User: Which surface of this bacterial ASCH domain-containing protein does the 76-residue minibinder cover?

Target: MVAYNFQSQFVDAIESGTKSHTVRRISKRRHAREGDRLQLYTGMRTKACRKILDPDPVCLKVQNIVLEVGDESIVAAEIDGTPVNDLAPFASSDGFESLETFHRFWRMFHGVGTFHGKLIAWGAECHE

Starting binder: NLFKKIKEDEEALEELLNEARTYYELLKGGQAYSKYAAYYDDDEEAEIAMENIKKLIEESEELLKELKEKKGEEKQ

Structure prediction before any mutation:
Amino acid sequence: MVAYNFQSQFVDAIESGTKSHTVRRISKRRHAREGDRLQLYTGMRTKACRKILDPDPVCLKVQNIVLEVGDESIVAAEIDGTPVNDLAPFASSDGFESLETFHRFWRMFHGVGTFHGKLIAWGAECHE
Amino acid sequence: NLFKKIKEDEEALEELLNEARTYYELLKGGQAYSKYAAYYDDDEEAEIAMENIKKLIEESEELLKELKEKKGEEKQ
Repeated sequence: MVAYNFQSQFVDAIESGTKSHTVRRISKRRHAREGDRLQLYTGMRTKACRKILDPDPVCLKVQNIVLEVGDESIVAAEIDGTPVNDLAPFASSDGFESLETFHRFWRMFHGVGTFHGKLIAWGAECHE
Repeated sequence: NLFKKIKEDEEALEELLNEARTYYELLKGGQAYSKYAAYYDDDEEAEIAMENIKKLIEESEELLKELKEKKGEEKQ
């Protein structure tokens, strides 16, 4: 089981199902694998901590993602080595209103440069 | 380019700067009960975010200073 924390701005999209994946930085931390149950929290380490989805969803897919974060935009993106031609739909499915807000978020919290991450996708259950 | 426009837009840059300072102060204070405190999986990720936000603040302050100096020159 793997736990992930989300800013409150993403909770409605997760609850409605319009956001069903997250991008997390590759680090020493172990990330989810296919078949793992995911504990999705908001307010983790606070009195407001709660799970966003019940039951805990199942990790359906984990891909490698690379984002080239520039001063003014996300310059390039790849998922499992395949270039992403139009990043706007991806930003929308990741819970952002626009490419501008997506870039601002990434630059603010993760910085300018090459970001290496895992794209972790979930489903309510293995519905098939 | 919208992001190039932000670097040349004093008002937009000030708005970005105020937002970044708000996040930085919340993280520095160790206050874990706001909507922004729900961001991080662990303390290491919070520290990395604080460092990146601090760099963004410093860069934005320098750009704002440069924009104000440029406008002062144009008035002469």

Advisor: The binder's two helices cover a hydrophobic patch around target Met108 and Phe109, while the loop between them runs past target Asn5 to a basic area formed by target Arg24, Arg29 and Arg45. Every structure and effect on binding described here is computed rather than measured. Target residues are marked as such, and all others belong to the binder.

User: The best design so far serves as the reference. How does Ala38Gly+Tyr40Phe compare? In the loop, the Ala38 backbone hydrogen-bonds to target Asn5, and Tyr40 rests on target Phe109.

Advisor: It ranks better and becomes the reference. Both contacts persist, so they do not explain the gain, though glycine may let the loop bend more easily.

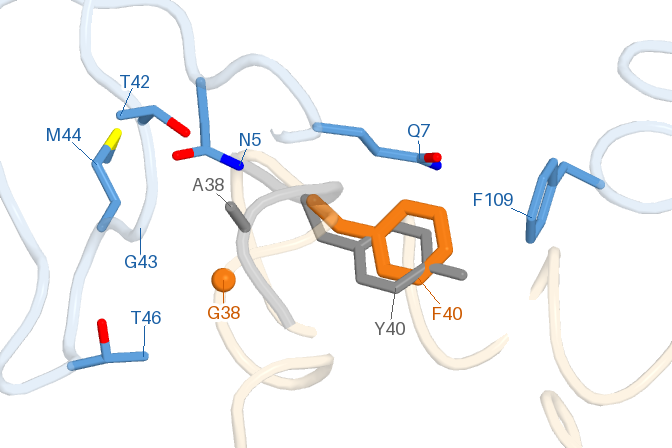
Ala38Gly+Tyr40Phe near target Asn5 and Phe109, with old side chains gray, new ones orange and target residues blue. Here and below, any dashes link polar atoms that lie close in one sampled model; a bond that most other predictions lack is treated as absent in the text.

User: What about Leu27Phe+Tyr33Phe? Neither Leu27, in the first helix, nor Tyr33, in the loop, has a steady target contact.

Advisor: This candidate scores far above the reference and replaces it. Phe27 reaches target Phe109, and Phe33 lies against target Arg45. Either ring, or both, may help by burying more surface.

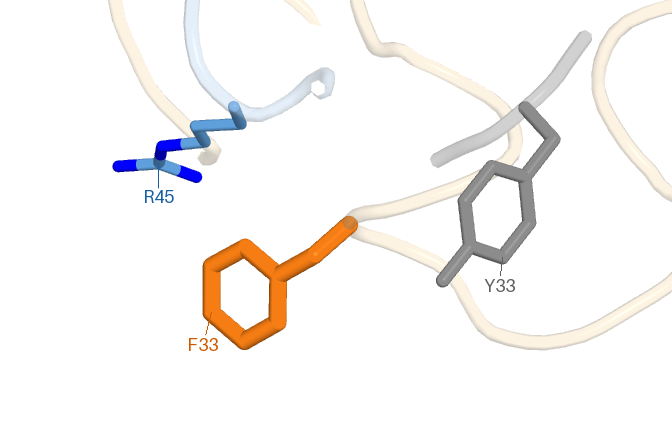
Tyr33Phe beside target Arg45, with the old binder overlaid on the new pose.

User: And Leu26Asn+Gly38Phe+Asp41Glu+Asn52Arg? Gly38 hydrogen-bonds to target Asn5 and Met44, and Asp41 forms salt bridges with target Arg24 and Arg29. The others make little contact.

Advisor: It ranks far worse, and the binder cannot be placed reliably. A bulky residue at 38 or a longer acid at 41 might disturb the loop's fit.

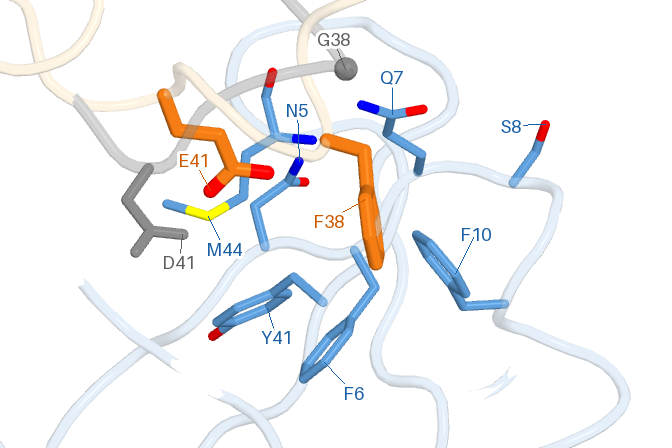
Asp41Glu+Gly38Phe overlaid on the earlier pose, near target Asn5, Gln7 and Met44.

User: How does Leu17Ile+Lys35Ser+Tyr39Gln+Ile53Val fare? Leu17 and Lys35 lack steady contacts, Tyr39 touches target Gln7, and Ile53, in the second helix, meets target Met108.

Advisor: It outperforms the reference in silico, and all four mutations carry forward. Ser35 hydrogen-bonds to target Ser8, Thr42 and Gly43. Gln39 nestles against target Phe6, Phe10 and Phe105 and bonds to the backbone of target Gln7. Val53 touches target Met108 and Phe109, while Ile17 stays off the interface. The loop's new hydrogen bonds are a plausible cause, though no mutation is isolated.

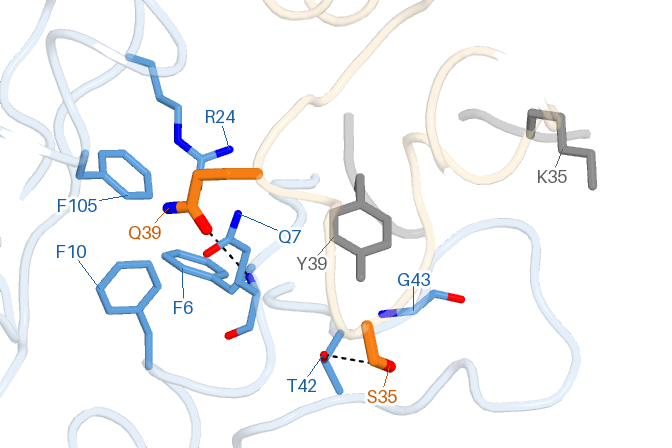
Tyr39Gln+Lys35Ser near target Phe6, Gln7 and Thr42, with the old binder overlaid on the new pose.

User: What does Leu16Phe+Tyr36Leu do? Leu16 leans on target Arg104, and Tyr36 grazes target Gln7 and Ser8.

Advisor: The pair is expected to hurt greatly, and no dependable pose emerges. These modest contacts do not explain so large a drop.

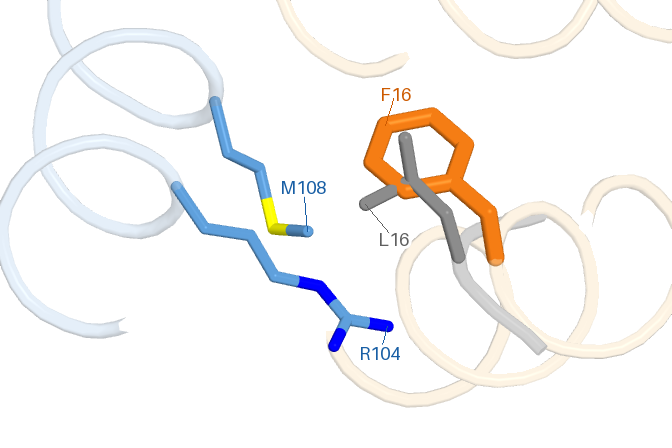
Leu16Phe beside target Arg104 and Met108.

User: And Gly38Asn+Gln39Val? Gly38 now hydrogen-bonds to target Asn5 and Gln7, and Gln39 sits among the target's phenylalanines.

Advisor: It scores far below the reference. Asn38 keeps the bond to target Asn5 alone, and Val39 touches only target Gln7. Valine lacks glutamine's reach and amide, which probably contributes.

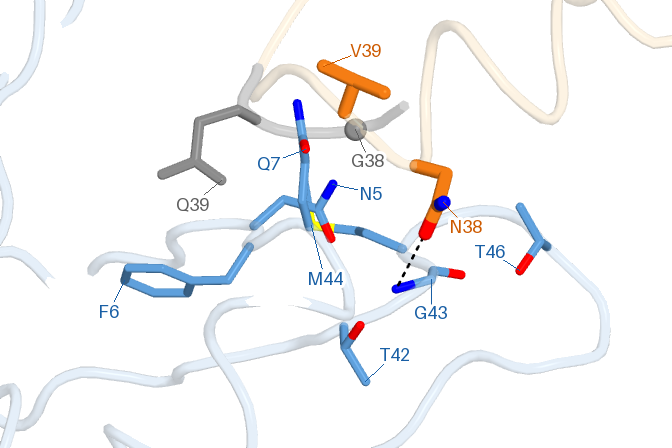
Gly38Asn+Gln39Val near target Asn5, Phe6 and Gln7.

User: Consider Lys5His+Phe40Glu+Asp41Asn+Leu56Phe. Lys5 touches target Glu72, Phe40 meets target Phe109, Asp41 pairs with target arginines, and Leu56 covers target Arg107 and Met108.

Advisor: This is predicted to destabilize the complex severely. The binder shifts, His5 and Glu40 lose contact, and Asn41 forms no salt bridges, although Phe56 keeps its partners. Removing the charge at 41 and putting one beside a hydrophobic patch may both cost.

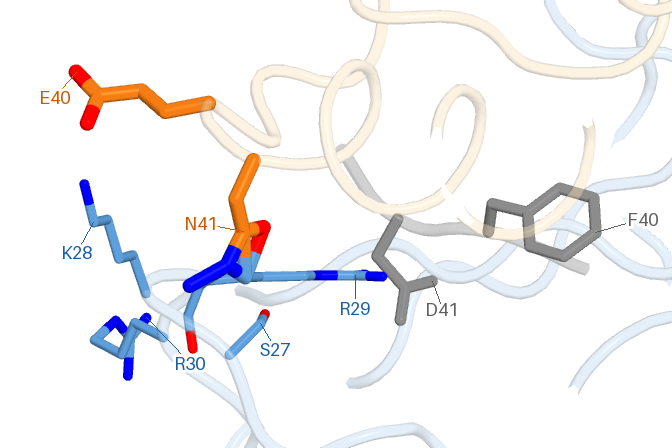
Asp41Asn+Phe40Glu near target Lys28 and Arg29, with the old binder overlaid on the new pose.

User: What of Ser35Leu+Asp42Asn+Asp43Glu+Ala49Thr? Ser35 bonds to target Ser8, Thr42 and Gly43. Asp42 skims target Arg45, Asp43 forms a salt bridge with it, and Ala49 touches target Phe109.

Advisor: The candidate underperforms badly in silico, and its placement is uncertain. Leucine has no hydroxyl and may be too large for serine's niche, but the other mutations could also matter.

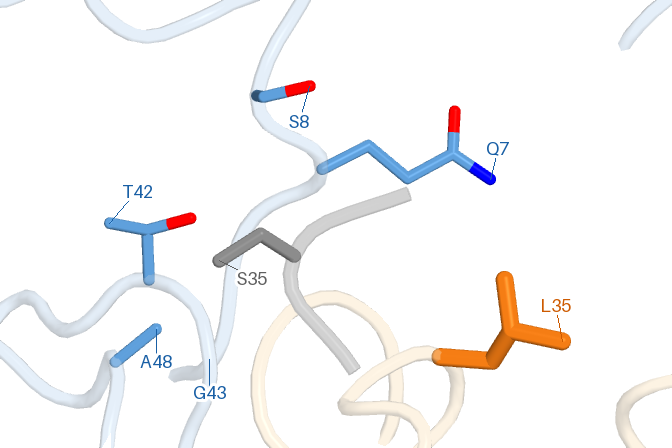
Ser35Leu overlaid on the earlier pose, near target Ser8, Thr42 and Gly43.

User: And Ile6Val+Ala49Gly? Ile6 brushes target Glu72 and Arg104, while Ala49 sits against target Phe109.

Advisor: That ranks much worse. Val6 has no steady contact, Gly49 hardly reaches the patch, and Gly38 loses its hydrogen bonds. Glycine at 49 removes a methyl group and may also loosen the helix.

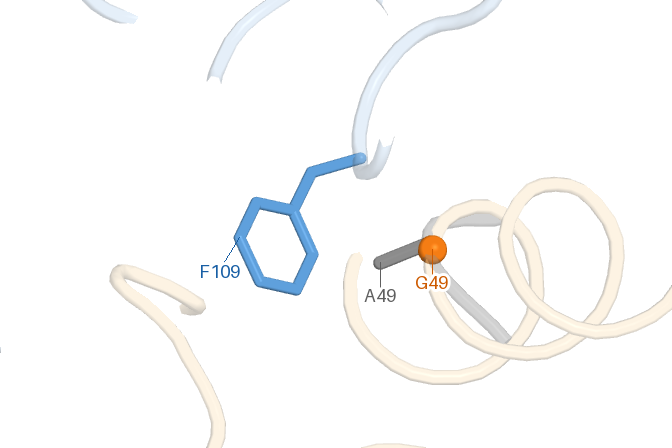
Ala49Gly beside target Phe109.

User: How about Phe33Asp+Leu56Ile? Phe33 lies on target Arg45 and bonds through its backbone to target Asn5, and Leu56 contacts target Arg107 and Met108.

Advisor: It scores far below the reference, without a trustworthy pose. Aspartate could in principle pair with arginine, but this site may need the ring's broad face instead.

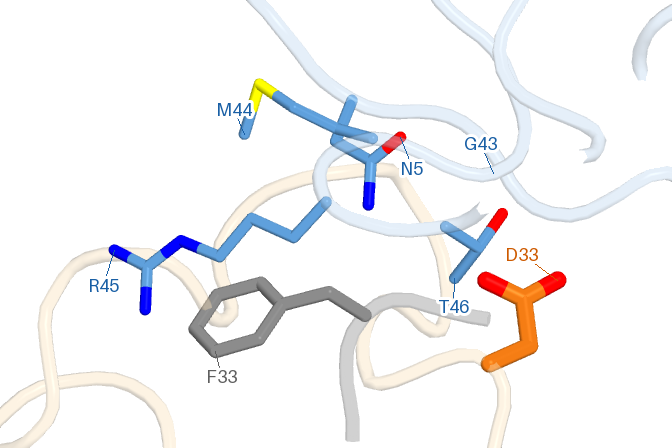
Phe33Asp overlaid on the earlier pose, near target Asn5 and Arg45.

User: What happens with Phe27Leu+Phe33Tyr+Gly38Phe+Gln39Tyr? Their present partners include target Phe109, Arg45, Asn5 and Phe6, respectively.

Advisor: These mutations are expected to hurt substantially. Leu27 and Tyr33 disengage, Tyr39 touches only target Gln7, and Phe38 meets target Gly43 but lacks the bond to target Gln7. Restoring three starting residues probably gives up earlier gains.

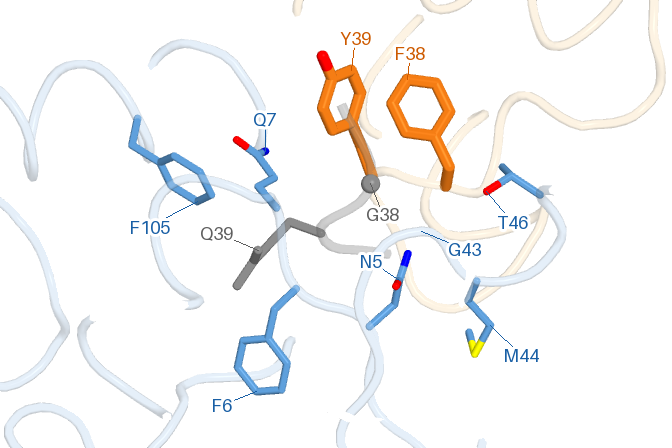
Gln39Tyr+Gly38Phe near target Asn5, Gln7 and Gly43.

User: And Glu19Leu+Phe27Lys+Asp43Glu+Val53Leu? Glu19 and Asp43 pair with target Arg104 and Arg45, respectively, and Phe27 and Val53 touch target Phe109.

Advisor: It ranks far worse, leaving the binding mode unresolved. Losing the acid at 19 and bringing lysine to the hydrophobic patch are both plausible causes.

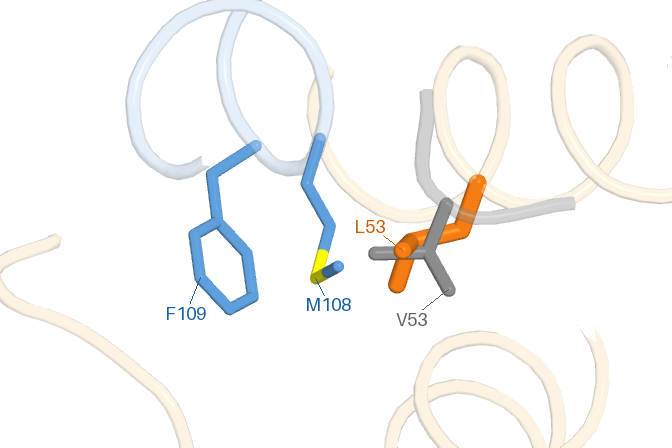
Val53Leu beside target Met108 and Phe109.

User: How does Gly38Leu+Glu59Tyr compare? Gly38 bonds to target Asn5 and Gln7, and Glu59 forms a salt bridge with target Arg107.

Advisor: Strong destabilization of the complex is predicted. Leu38 trades its hydrogen bonds for contact with target Phe109, and Tyr59 only grazes target Asp71 and Arg107. Ser35 loses bonds too, suggesting a displaced loop.

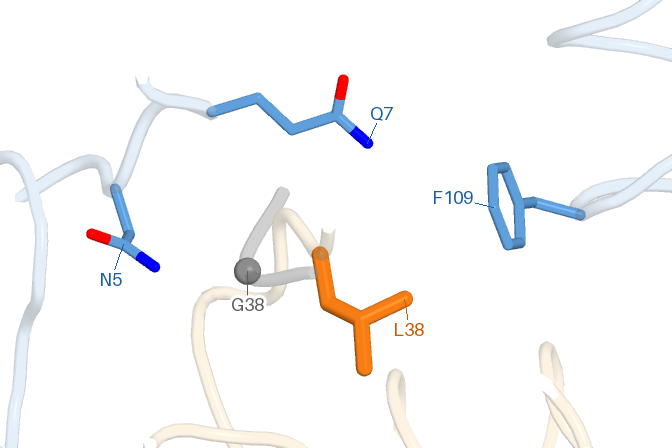
Gly38Leu near target Asn5, Gln7 and Phe109.

User: What about Lys7Ile+Phe33Pro? Lys7 just reaches target Glu72, and Phe33 engages target Asn5 and Arg45.

Advisor: In silico, it underperforms by a wide margin. Ile7 remains peripheral, Pro33 makes no steady contact, and the binder shifts, parting Phe27 from target Phe109. Proline's rigid backbone may reshape the loop.

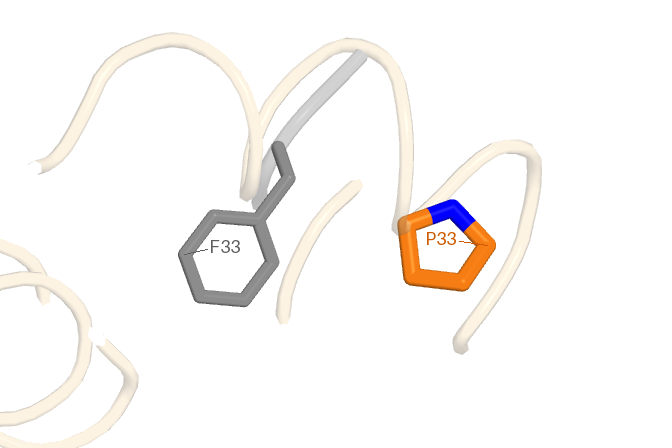
Phe33Pro, with the old binder overlaid on the new pose.

User: And Phe33Trp+Ala37Arg? Phe33 rests on target Arg45, and the Ala37 backbone bonds to target Gln7.

Advisor: This scores far below the reference. Neither new residue holds a contact, and Ser35 lets go of target Ser8. The larger side chains may not fit the loop's close approach.

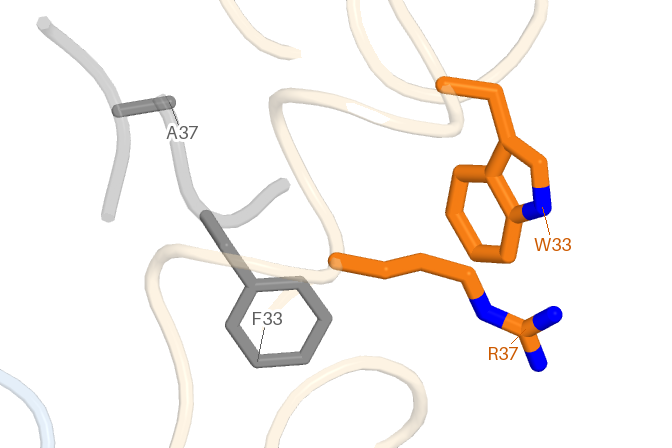
Phe33Trp+Ala37Arg, with the old binder overlaid on the new pose.

User: What does Gly38Ser+Leu56Ile do? Gly38 bonds to target Asn5 and Gln7, and Leu56 lies across target Arg107 and Met108.

Advisor: It ranks much worse. In a shifted pose, Ser38 merely touches target Gln7, and Ile56 retains only target Met108. Even a small side chain at 38 may be unwelcome, although Leu56Ile could share the blame.

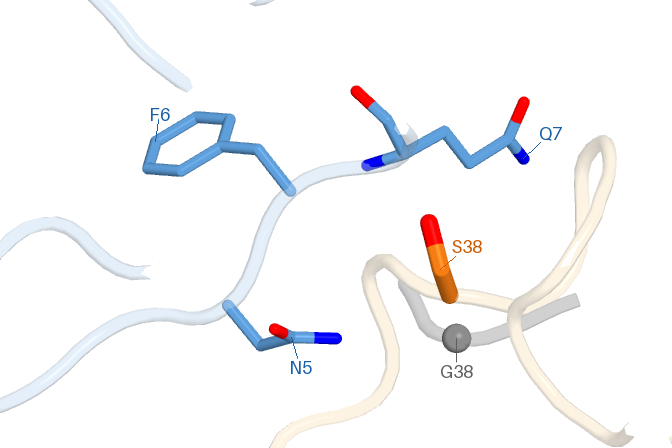
Gly38Ser near target Asn5, Phe6 and Gln7.

User: Consider Lys5Thr+Phe33Met+Ser34Arg+Asn52Asp. Lys5 meets target Glu72, Phe33 meets target Arg45, Ser34 skims target Gly43 and Thr46, and Asn52 bonds to the backbone of target Phe109.

Advisor: The set is expected to hurt heavily, and no reliable complex is modelled. Possible reasons include the missing ring at 33 and aspartate's inability to donate a side-chain hydrogen bond at 52.

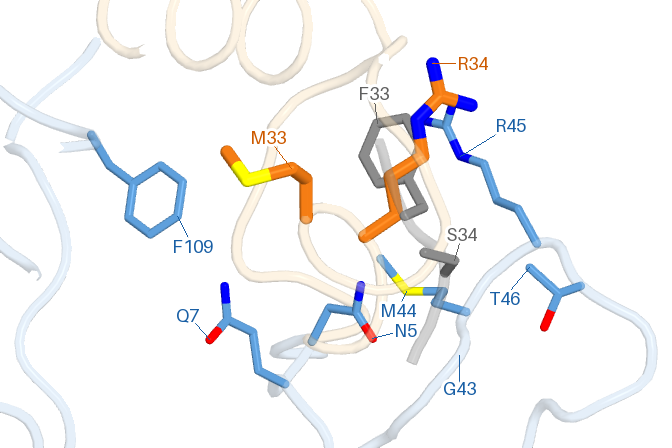
Phe33Met+Ser34Arg overlaid on the earlier pose, near target Gly43, Arg45 and Thr46.

User: And Ser35Ala+Val53Ile? Ser35 bonds to target Ser8, Thr42 and Gly43, and Val53 touches target Met108 and Phe109.

Advisor: It underperforms sharply in silico. Ala35 keeps only a backbone bond to target Ser8, and Gly38 and Gln39 lose their bonds to target Gln7. Ile53 still covers the patch but lacks valine's backbone bond to target Met108. The serine hydroxyl probably helps hold the loop in place, though its effect is not isolated.

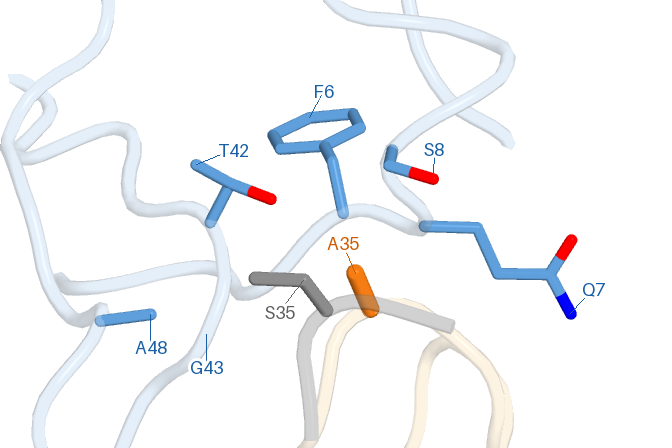
Ser35Ala near target Ser8, Thr42 and Gly43.

User: How about Phe3Tyr+Phe27Leu+Tyr36Ile+Ala37Gly? Phe3 has no steady partner, Phe27 meets target Phe109, Tyr36 brushes target Gln7, and Ala37 bonds to that same glutamine.

Advisor: The candidate ranks far worse. Gly37 keeps its bond, but the other three make no steady contact, and Ser35 and Gly38 lose hydrogen bonds. Reduced packing and a floppier loop may both contribute.

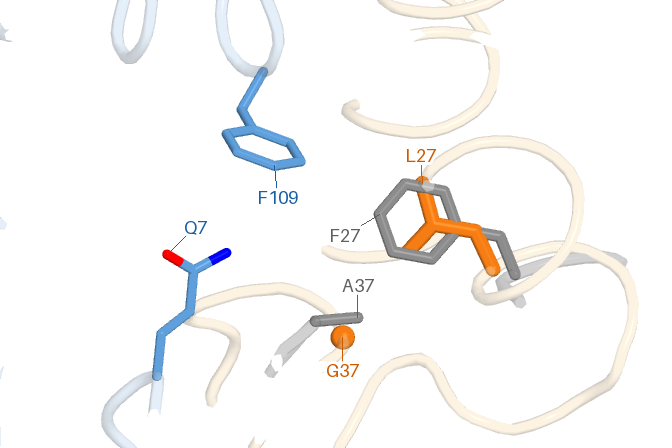
Ala37Gly+Phe27Leu near target Gln7 and Phe109.

User: Which design ranks best overall?

Advisor: The reference carrying Leu17Ile+Leu27Phe+Tyr33Phe+Lys35Ser+Ala38Gly+Tyr39Gln+Tyr40Phe+Ile53Val does. It scores far above the start, and its interface is predicted with confidence.

Final binder: NLFKKIKEDEEALEELINEARTYYELFKGGQAFSSYAGQFDDDEEAEIAMENVKKLIEESEELLKELKEKKGEEKQ

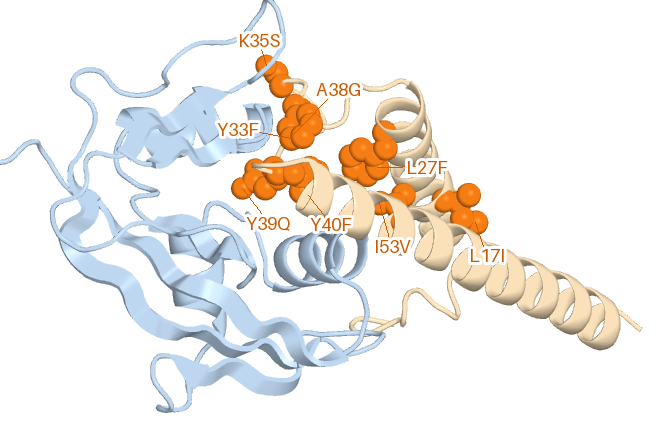
The final complex, with the target pale blue, the binder pale orange and side chains that differ from the start as orange spheres.

User: What does this target want from a binder?

Advisor: The predictions favor a closely fitted loop along target Asn5 to Ser8, with a small hydroxyl side chain at 35, glycine at 38 and glutamine's long amide at 39. They also favor phenylalanine at 33, against target Arg45.

Around target Met108 and Phe109, the favored design places aromatic rings at 23, 27 and 40 and aliphatic side chains at 20, 49, 53 and 56, with Asn52 bonding to the target backbone. Acids at 19, 41, 43 and 59 complement the surrounding target arginines.

The predictions argue against side chains at 38, replacing Phe33, Ser35 or Gln39, removing those acids, and bringing charge onto the hydrophobic patch. Because every candidate combines mutations, these preferences are inferred, with the most support at 33 and 38, where varied replacements all appear in candidates that rank far worse.